# Mutating a nanobody against ClpS

The target is the ATP-dependent Clp protease adaptor ClpS from a Flavobacteriales bacterium.

Target sequence: MFVSDIKQNTKVKTKTKSTQDISARIILFNDEWHTFEEVIDQIILATGYRTAKAQAKTWEVHTKGKSTIYSGDLHKCLNISCILEKIGLSTEVQY

Starting nanobody, numbered sequentially along the chain: EVQLLESGGGLVQAGDSLRLSCAASGRTSSISVNGWFRQAPGKEREFVAAIIVLFGDTYYADSVKGRFTISRDNAKNTVYLQMNSLKPEDTAIYYCAAGDKAFMRVPTGESLYDYWGQGTQVTVSS

All structures and binding changes here are computed predictions, not measurements.

## Trial 1: F103T

Q: Is F103T a stronger binder than the starting design, our initial reference?

A: No, it is predicted to be far weaker. The binder's F103, in the CDR3 loop, rests against target W33 and T35. With threonine there, the nanobody has no reliable placement on ClpS. A short, branched side chain probably cannot cover the surface that the ring does.

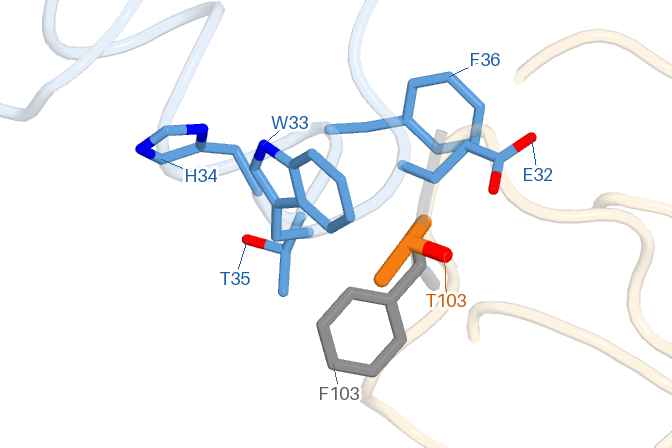
Binder mutation F103T near target E32, W33, H34, T35 and F36, with the old side chain gray, the new one orange and target residues blue. Each close-up shows one of several predicted models, with close polar atoms joined by dashes; the text counts only contacts that most of the models share.

## Trial 2: F103S

Q: How does F103S affect the bound state?

A: The modelled bound state is greatly destabilised. Serine leaves only a small polar group where the ring meets target W33 and T35, and again no convincing complex emerges. Lost nonpolar contact is the likely cause.

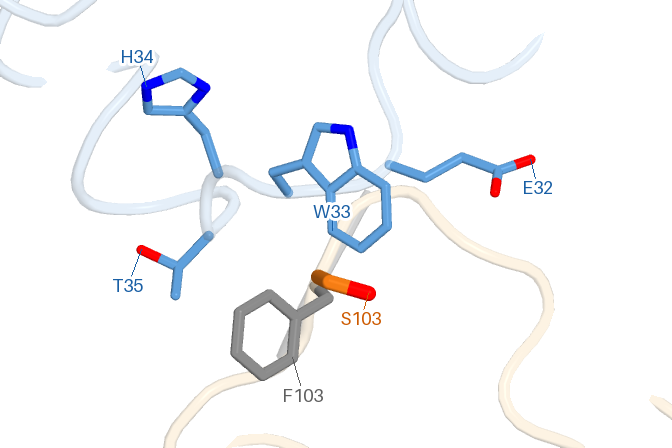
Binder mutation F103S beside target E32, W33, H34 and T35.

## Trial 3: A102L

Q: Would swapping the reference for A102L improve our hit?

A: No, the prediction is a large setback. The binder's A102, in CDR3, touches target F36, and their backbones share a hydrogen bond. The leucine variant has no dependable binding pose. With the two main chains so close, there may be little room for more than a methyl group.

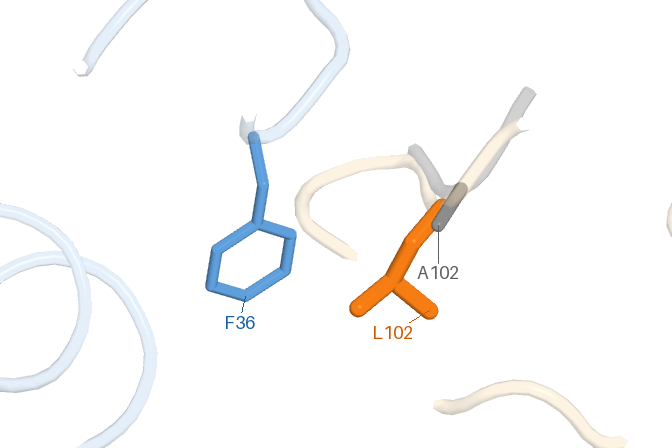
Binder mutation A102L beside target F36.

## Trial 4: F103I

Q: Does F103I enhance binding to ClpS?

A: No, it sharply reduces predicted binding. Isoleucine keeps the position facing target W33 and T35 hydrophobic, yet the nanobody's placement becomes uncertain. This suggests that greasiness alone is insufficient, and that the ring's flat shape or reach matters.

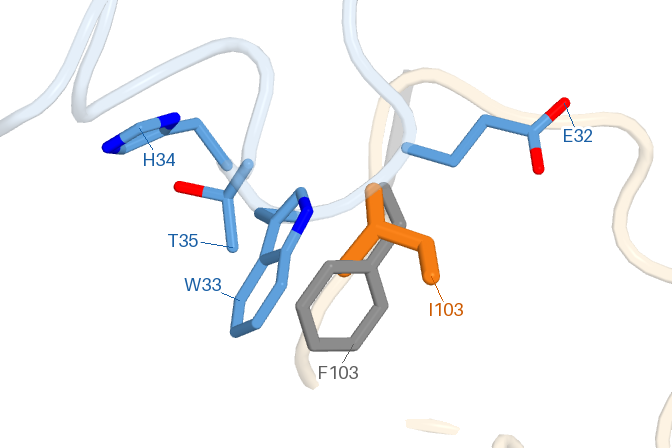
Binder mutation F103I with target E32, W33, H34 and T35.

## Trial 5: F103Y

Q: Can F103Y out-bind the reference?

A: Yes, it is predicted to. Tyrosine preserves the contacts with target W33 and T35 and also touches H34. It retains the aromatic ring that threonine, serine and isoleucine lack, and its hydroxyl may suit this partly polar loop, although no new hydrogen bond appears. F103Y becomes the reference.

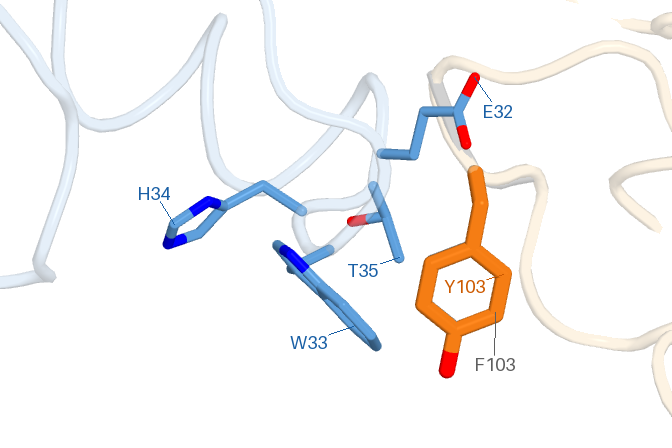
Binder mutation F103Y beside target E32, W33, H34 and T35.

## Trial 6: G56D

Q: Is the G56D variant a stronger binder than the reference?

A: No, the two are about equivalent in predicted binding. Neither glycine nor aspartate at this CDR2 position makes lasting contact with ClpS, so the added charge seems to have nothing to act on. G56 stays.

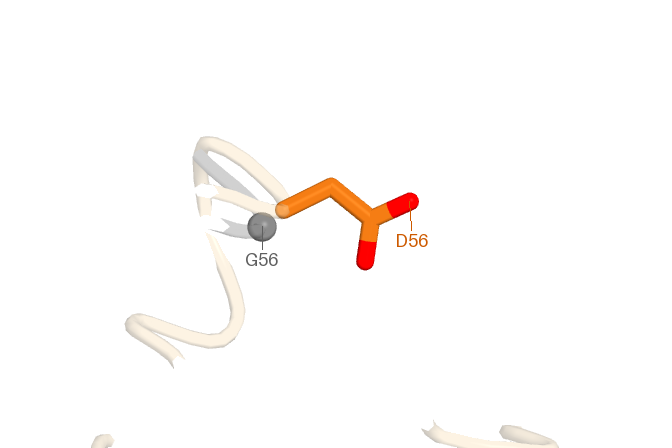
Binder mutation G56D, with no target residue close enough to draw.

## Trial 7: M104Y

Q: What does M104Y do to the bound state?

A: It strongly destabilises the computed complex. The binder's M104, in CDR3, nestles among target F36, V39, T58, V61 and H62, while its backbone hydrogen-bonds to target N30 and H34. The tyrosine variant finds no well-defined pose. A rigid ring with a polar tip is probably a poor match for a largely nonpolar pocket that accepts slender, flexible methionine.

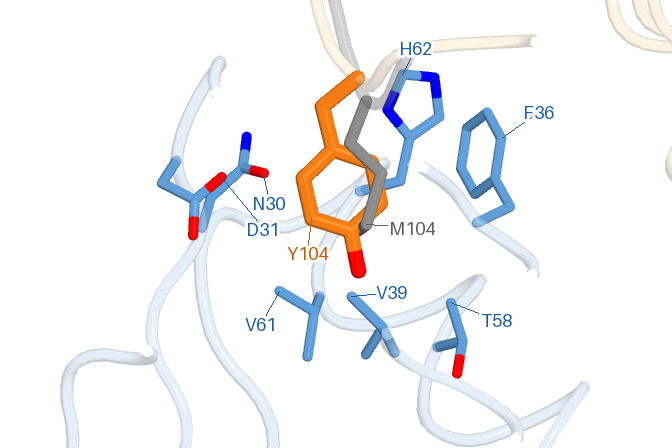
Binder mutation M104Y among target N30, D31, F36, V39, T58, V61 and H62.

## Trial 8: M104L

Q: Would adopting M104L improve our hit?

A: No, it is a major predicted setback. Leucine keeps both backbone hydrogen bonds and the contacts with target F36 and V39. It also touches target N30 and T35, but loses T58, V61 and H62. The shorter, branched chain apparently cannot reach that helical wall of the pocket, and the backbone bonds do not seem to compensate.

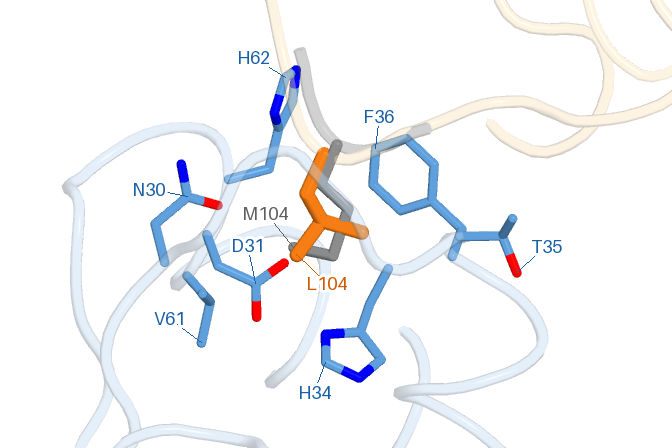
Binder mutation M104L among target N30, H34, T35, F36, V61 and H62.

## Trial 9: M104S

Q: Does M104S enhance binding?

A: No, computed binding drops steeply, and the nanobody cannot be placed with confidence. Serine could in principle make methionine's backbone bonds, but it would probably leave the space between target F36, V39 and V61 empty.

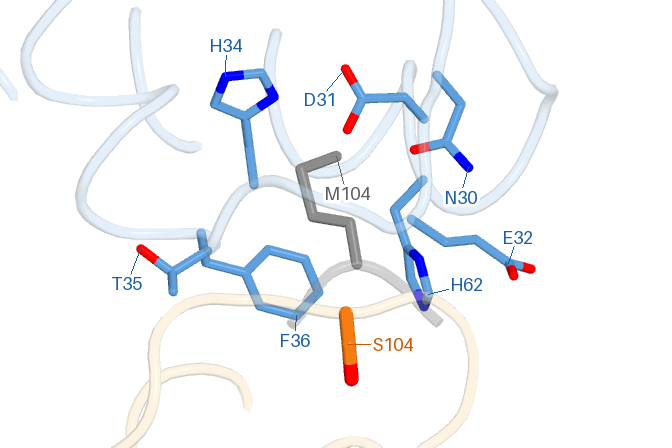
Binder mutation M104S, laid onto the reference's pose, with target N30, D31, E32, H34, T35, F36 and H62.

## Trial 10: D57I

Q: Can D57I out-bind the reference?

A: No, the prediction is roughly a tie. The binder's D57, in CDR2, lies against target W59, and isoleucine does the same. A hydrophobic side chain might seem a better neighbour for tryptophan, but it finds no additional partner. The mutation is not kept.

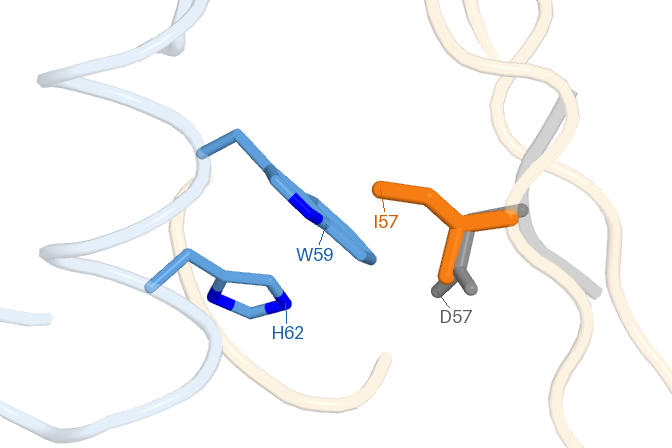
Binder mutation D57I near target W59 and H62.

## Trial 11: F55K

Q: Is the F55K variant a stronger binder than the reference?

A: No, it is expected to be weaker. The binder's F55, in CDR2, spans target F36, Q55 and W59, whereas lysine retains only W59. Binder I52 also shifts from target F36 to W59, and binder M104 picks up a contact with target N30. A thin, charged chain likely covers this aromatic patch less well than a ring.

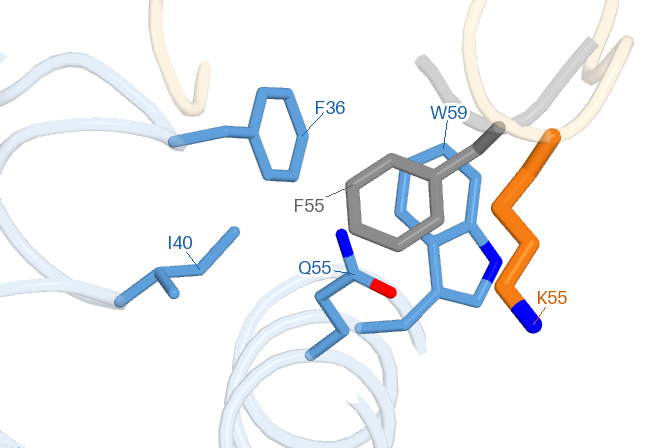
Binder mutation F55K with target F36, I40, Q55 and W59.

## Trial 12: D57G

Q: How would you characterise the impact of D57G on the bound state?

A: The modelled bound state is greatly stabilised. Where aspartate presses on target W59, glycine only grazes it. Meanwhile binder Y59, a hydrogen-bond partner of target H62, now also packs against that histidine.

Since isoleucine makes little difference here, losing the charge is unlikely to be the whole explanation. Glycine's small size or backbone freedom may let the neighbouring residues settle closer. The reference now carries F103Y/D57G.

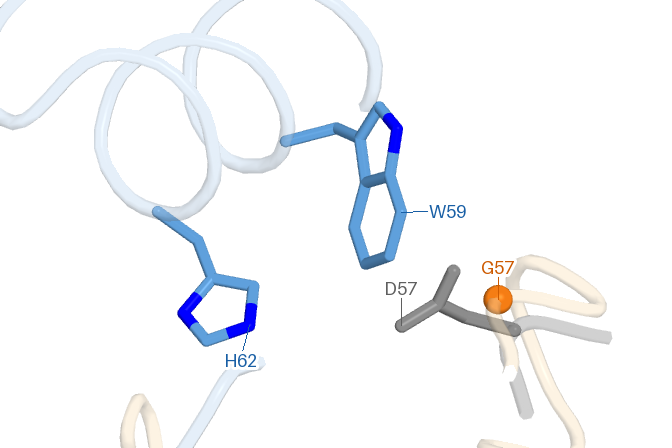
Binder mutation D57G near target W59 and H62.

## Trial 13: I52Y

Q: Would swapping the reference for the I52Y variant improve our hit?

A: No, it is a predicted setback. The binder's I52, in CDR2, touches target F36. Tyrosine keeps that contact and reaches target W59 too, but the packing between binder Y59 and target H62 disappears. The bulkier side chain may gain its contact at the expense of the surrounding fit.

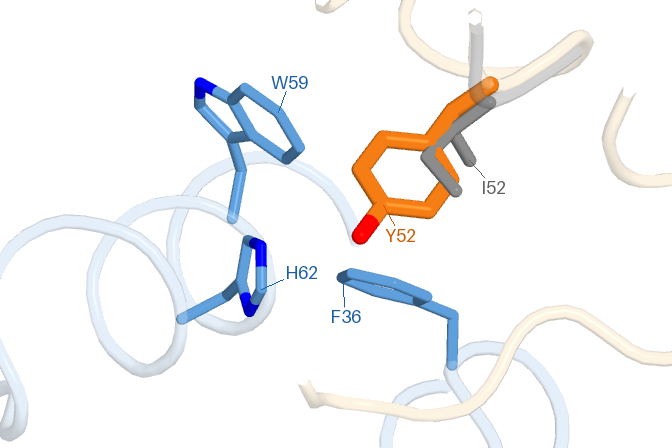
Binder mutation I52Y beside target F36, W59 and H62.

## Trial 14: M104R

Q: Does M104R enhance binding to ClpS?

A: No, it greatly reduces predicted binding. Arginine hydrogen-bonds to target N30 and the D31 backbone, forms a salt bridge with D31 and keeps the backbone bond to H34. However, it gives up methionine's contacts with target T58, V61 and H62, and binder Y59 no longer packs against H62. The new polar bonds appear to be poor compensation for a filled pocket.

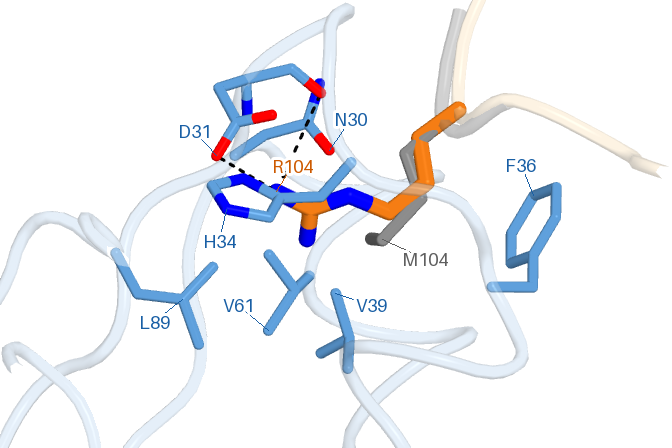
Binder mutation M104R among target N30, D31, H34, F36, V39, V61 and L89.

## Trial 15: S32K

Q: Can S32K out-bind the reference?

A: No, their computed binding is about level. The binder's S32, in CDR1, has no consistent target partner. Lysine forms a salt bridge with target E37, and binder Y103 regains a contact with target H34 that the current reference lacks. These added contacts do not explain the tie. S32 stays.

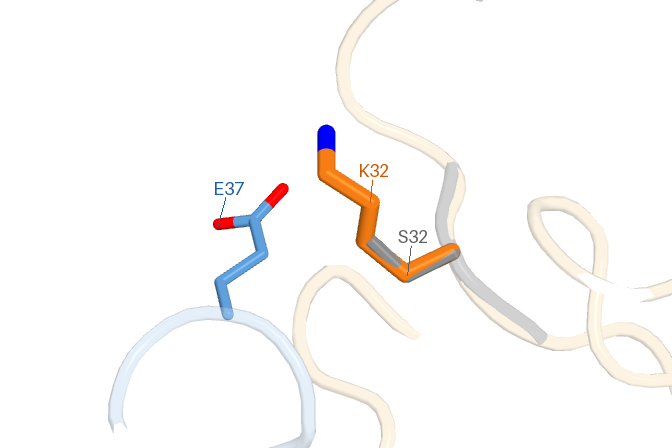
Binder mutation S32K beside target E37.

## Trial 16: Y103Q

Q: Is the Y103Q variant a stronger binder than the reference?

A: No, it is predicted to be weaker. Glutamine still touches target W33 and adds a hydrogen bond to its backbone, but loses tyrosine's contact with target T35. Binder Y59 also stops packing against target H62. As in the earlier trials here, an aromatic ring seems to suit this surface best.

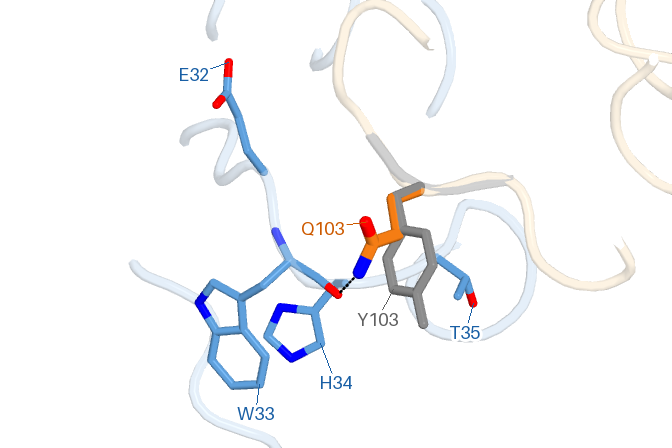
Binder mutation Y103Q with target E32, W33, H34 and T35.

## Trial 17: E110P

Q: How does E110P affect the bound state?

A: Its predicted stability is essentially unaltered. Neither glutamate nor proline at this CDR3 position engages ClpS steadily, which may be why the loop tolerates losing a charge and stiffening its backbone. The mutation is not carried forward.

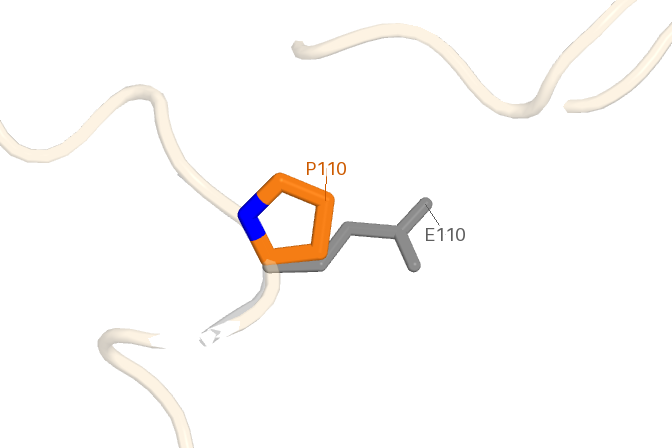
Binder mutation E110P, with no target residue near enough to show.

## F103Y/D57G and the ClpS surface

The best design overall carries F103Y/D57G. It is predicted to bind far better than the starting nanobody, with a confidently modelled interface.

Final sequence: EVQLLESGGGLVQAGDSLRLSCAASGRTSSISVNGWFRQAPGKEREFVAAIIVLFGGTYYADSVKGRFTISRDNAKNTVYLQMNSLKPEDTAIYYCAAGDKAYMRVPTGESLYDYWGQGTQVTVSS

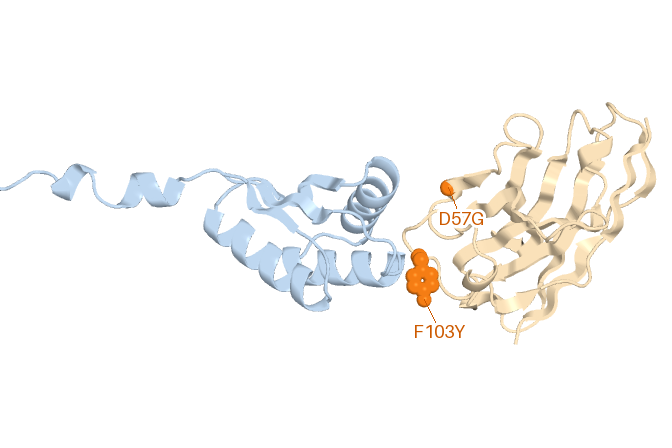
The whole final complex, with ClpS pale blue, the nanobody pale orange and the F103Y/D57G positions as orange spheres.

The predictions favor a CDR3 that lies closely along ClpS, with binder A102, M104 and R105 hydrogen-bonding to the backbones of target F36, H34 and E32, respectively. Binder position 104 calls for methionine, whose flexible, nonpolar chain reaches target T58, V61 and H62. Tyrosine, leucine, serine and arginine all fare far worse. Binder position 103 prefers an aromatic ring against target W33 and T35, with tyrosine the best tried, and position 102 favors small alanine over leucine.

In and around CDR2, the predictions favor binder I52 and F55 against target F36, with F55 also covering target Q55 and W59. Glycine is preferred at binder position 57, possibly because it helps binder Y59 settle against target H62.

The changes to avoid, by these predictions, are adding bulk at binder positions 52 and 102, removing the rings at 55 and 103, and trading close packing for new polar bonds. The mutations tried at binder positions 32, 56 and 110 leave predicted binding about the same, even when one adds a salt bridge.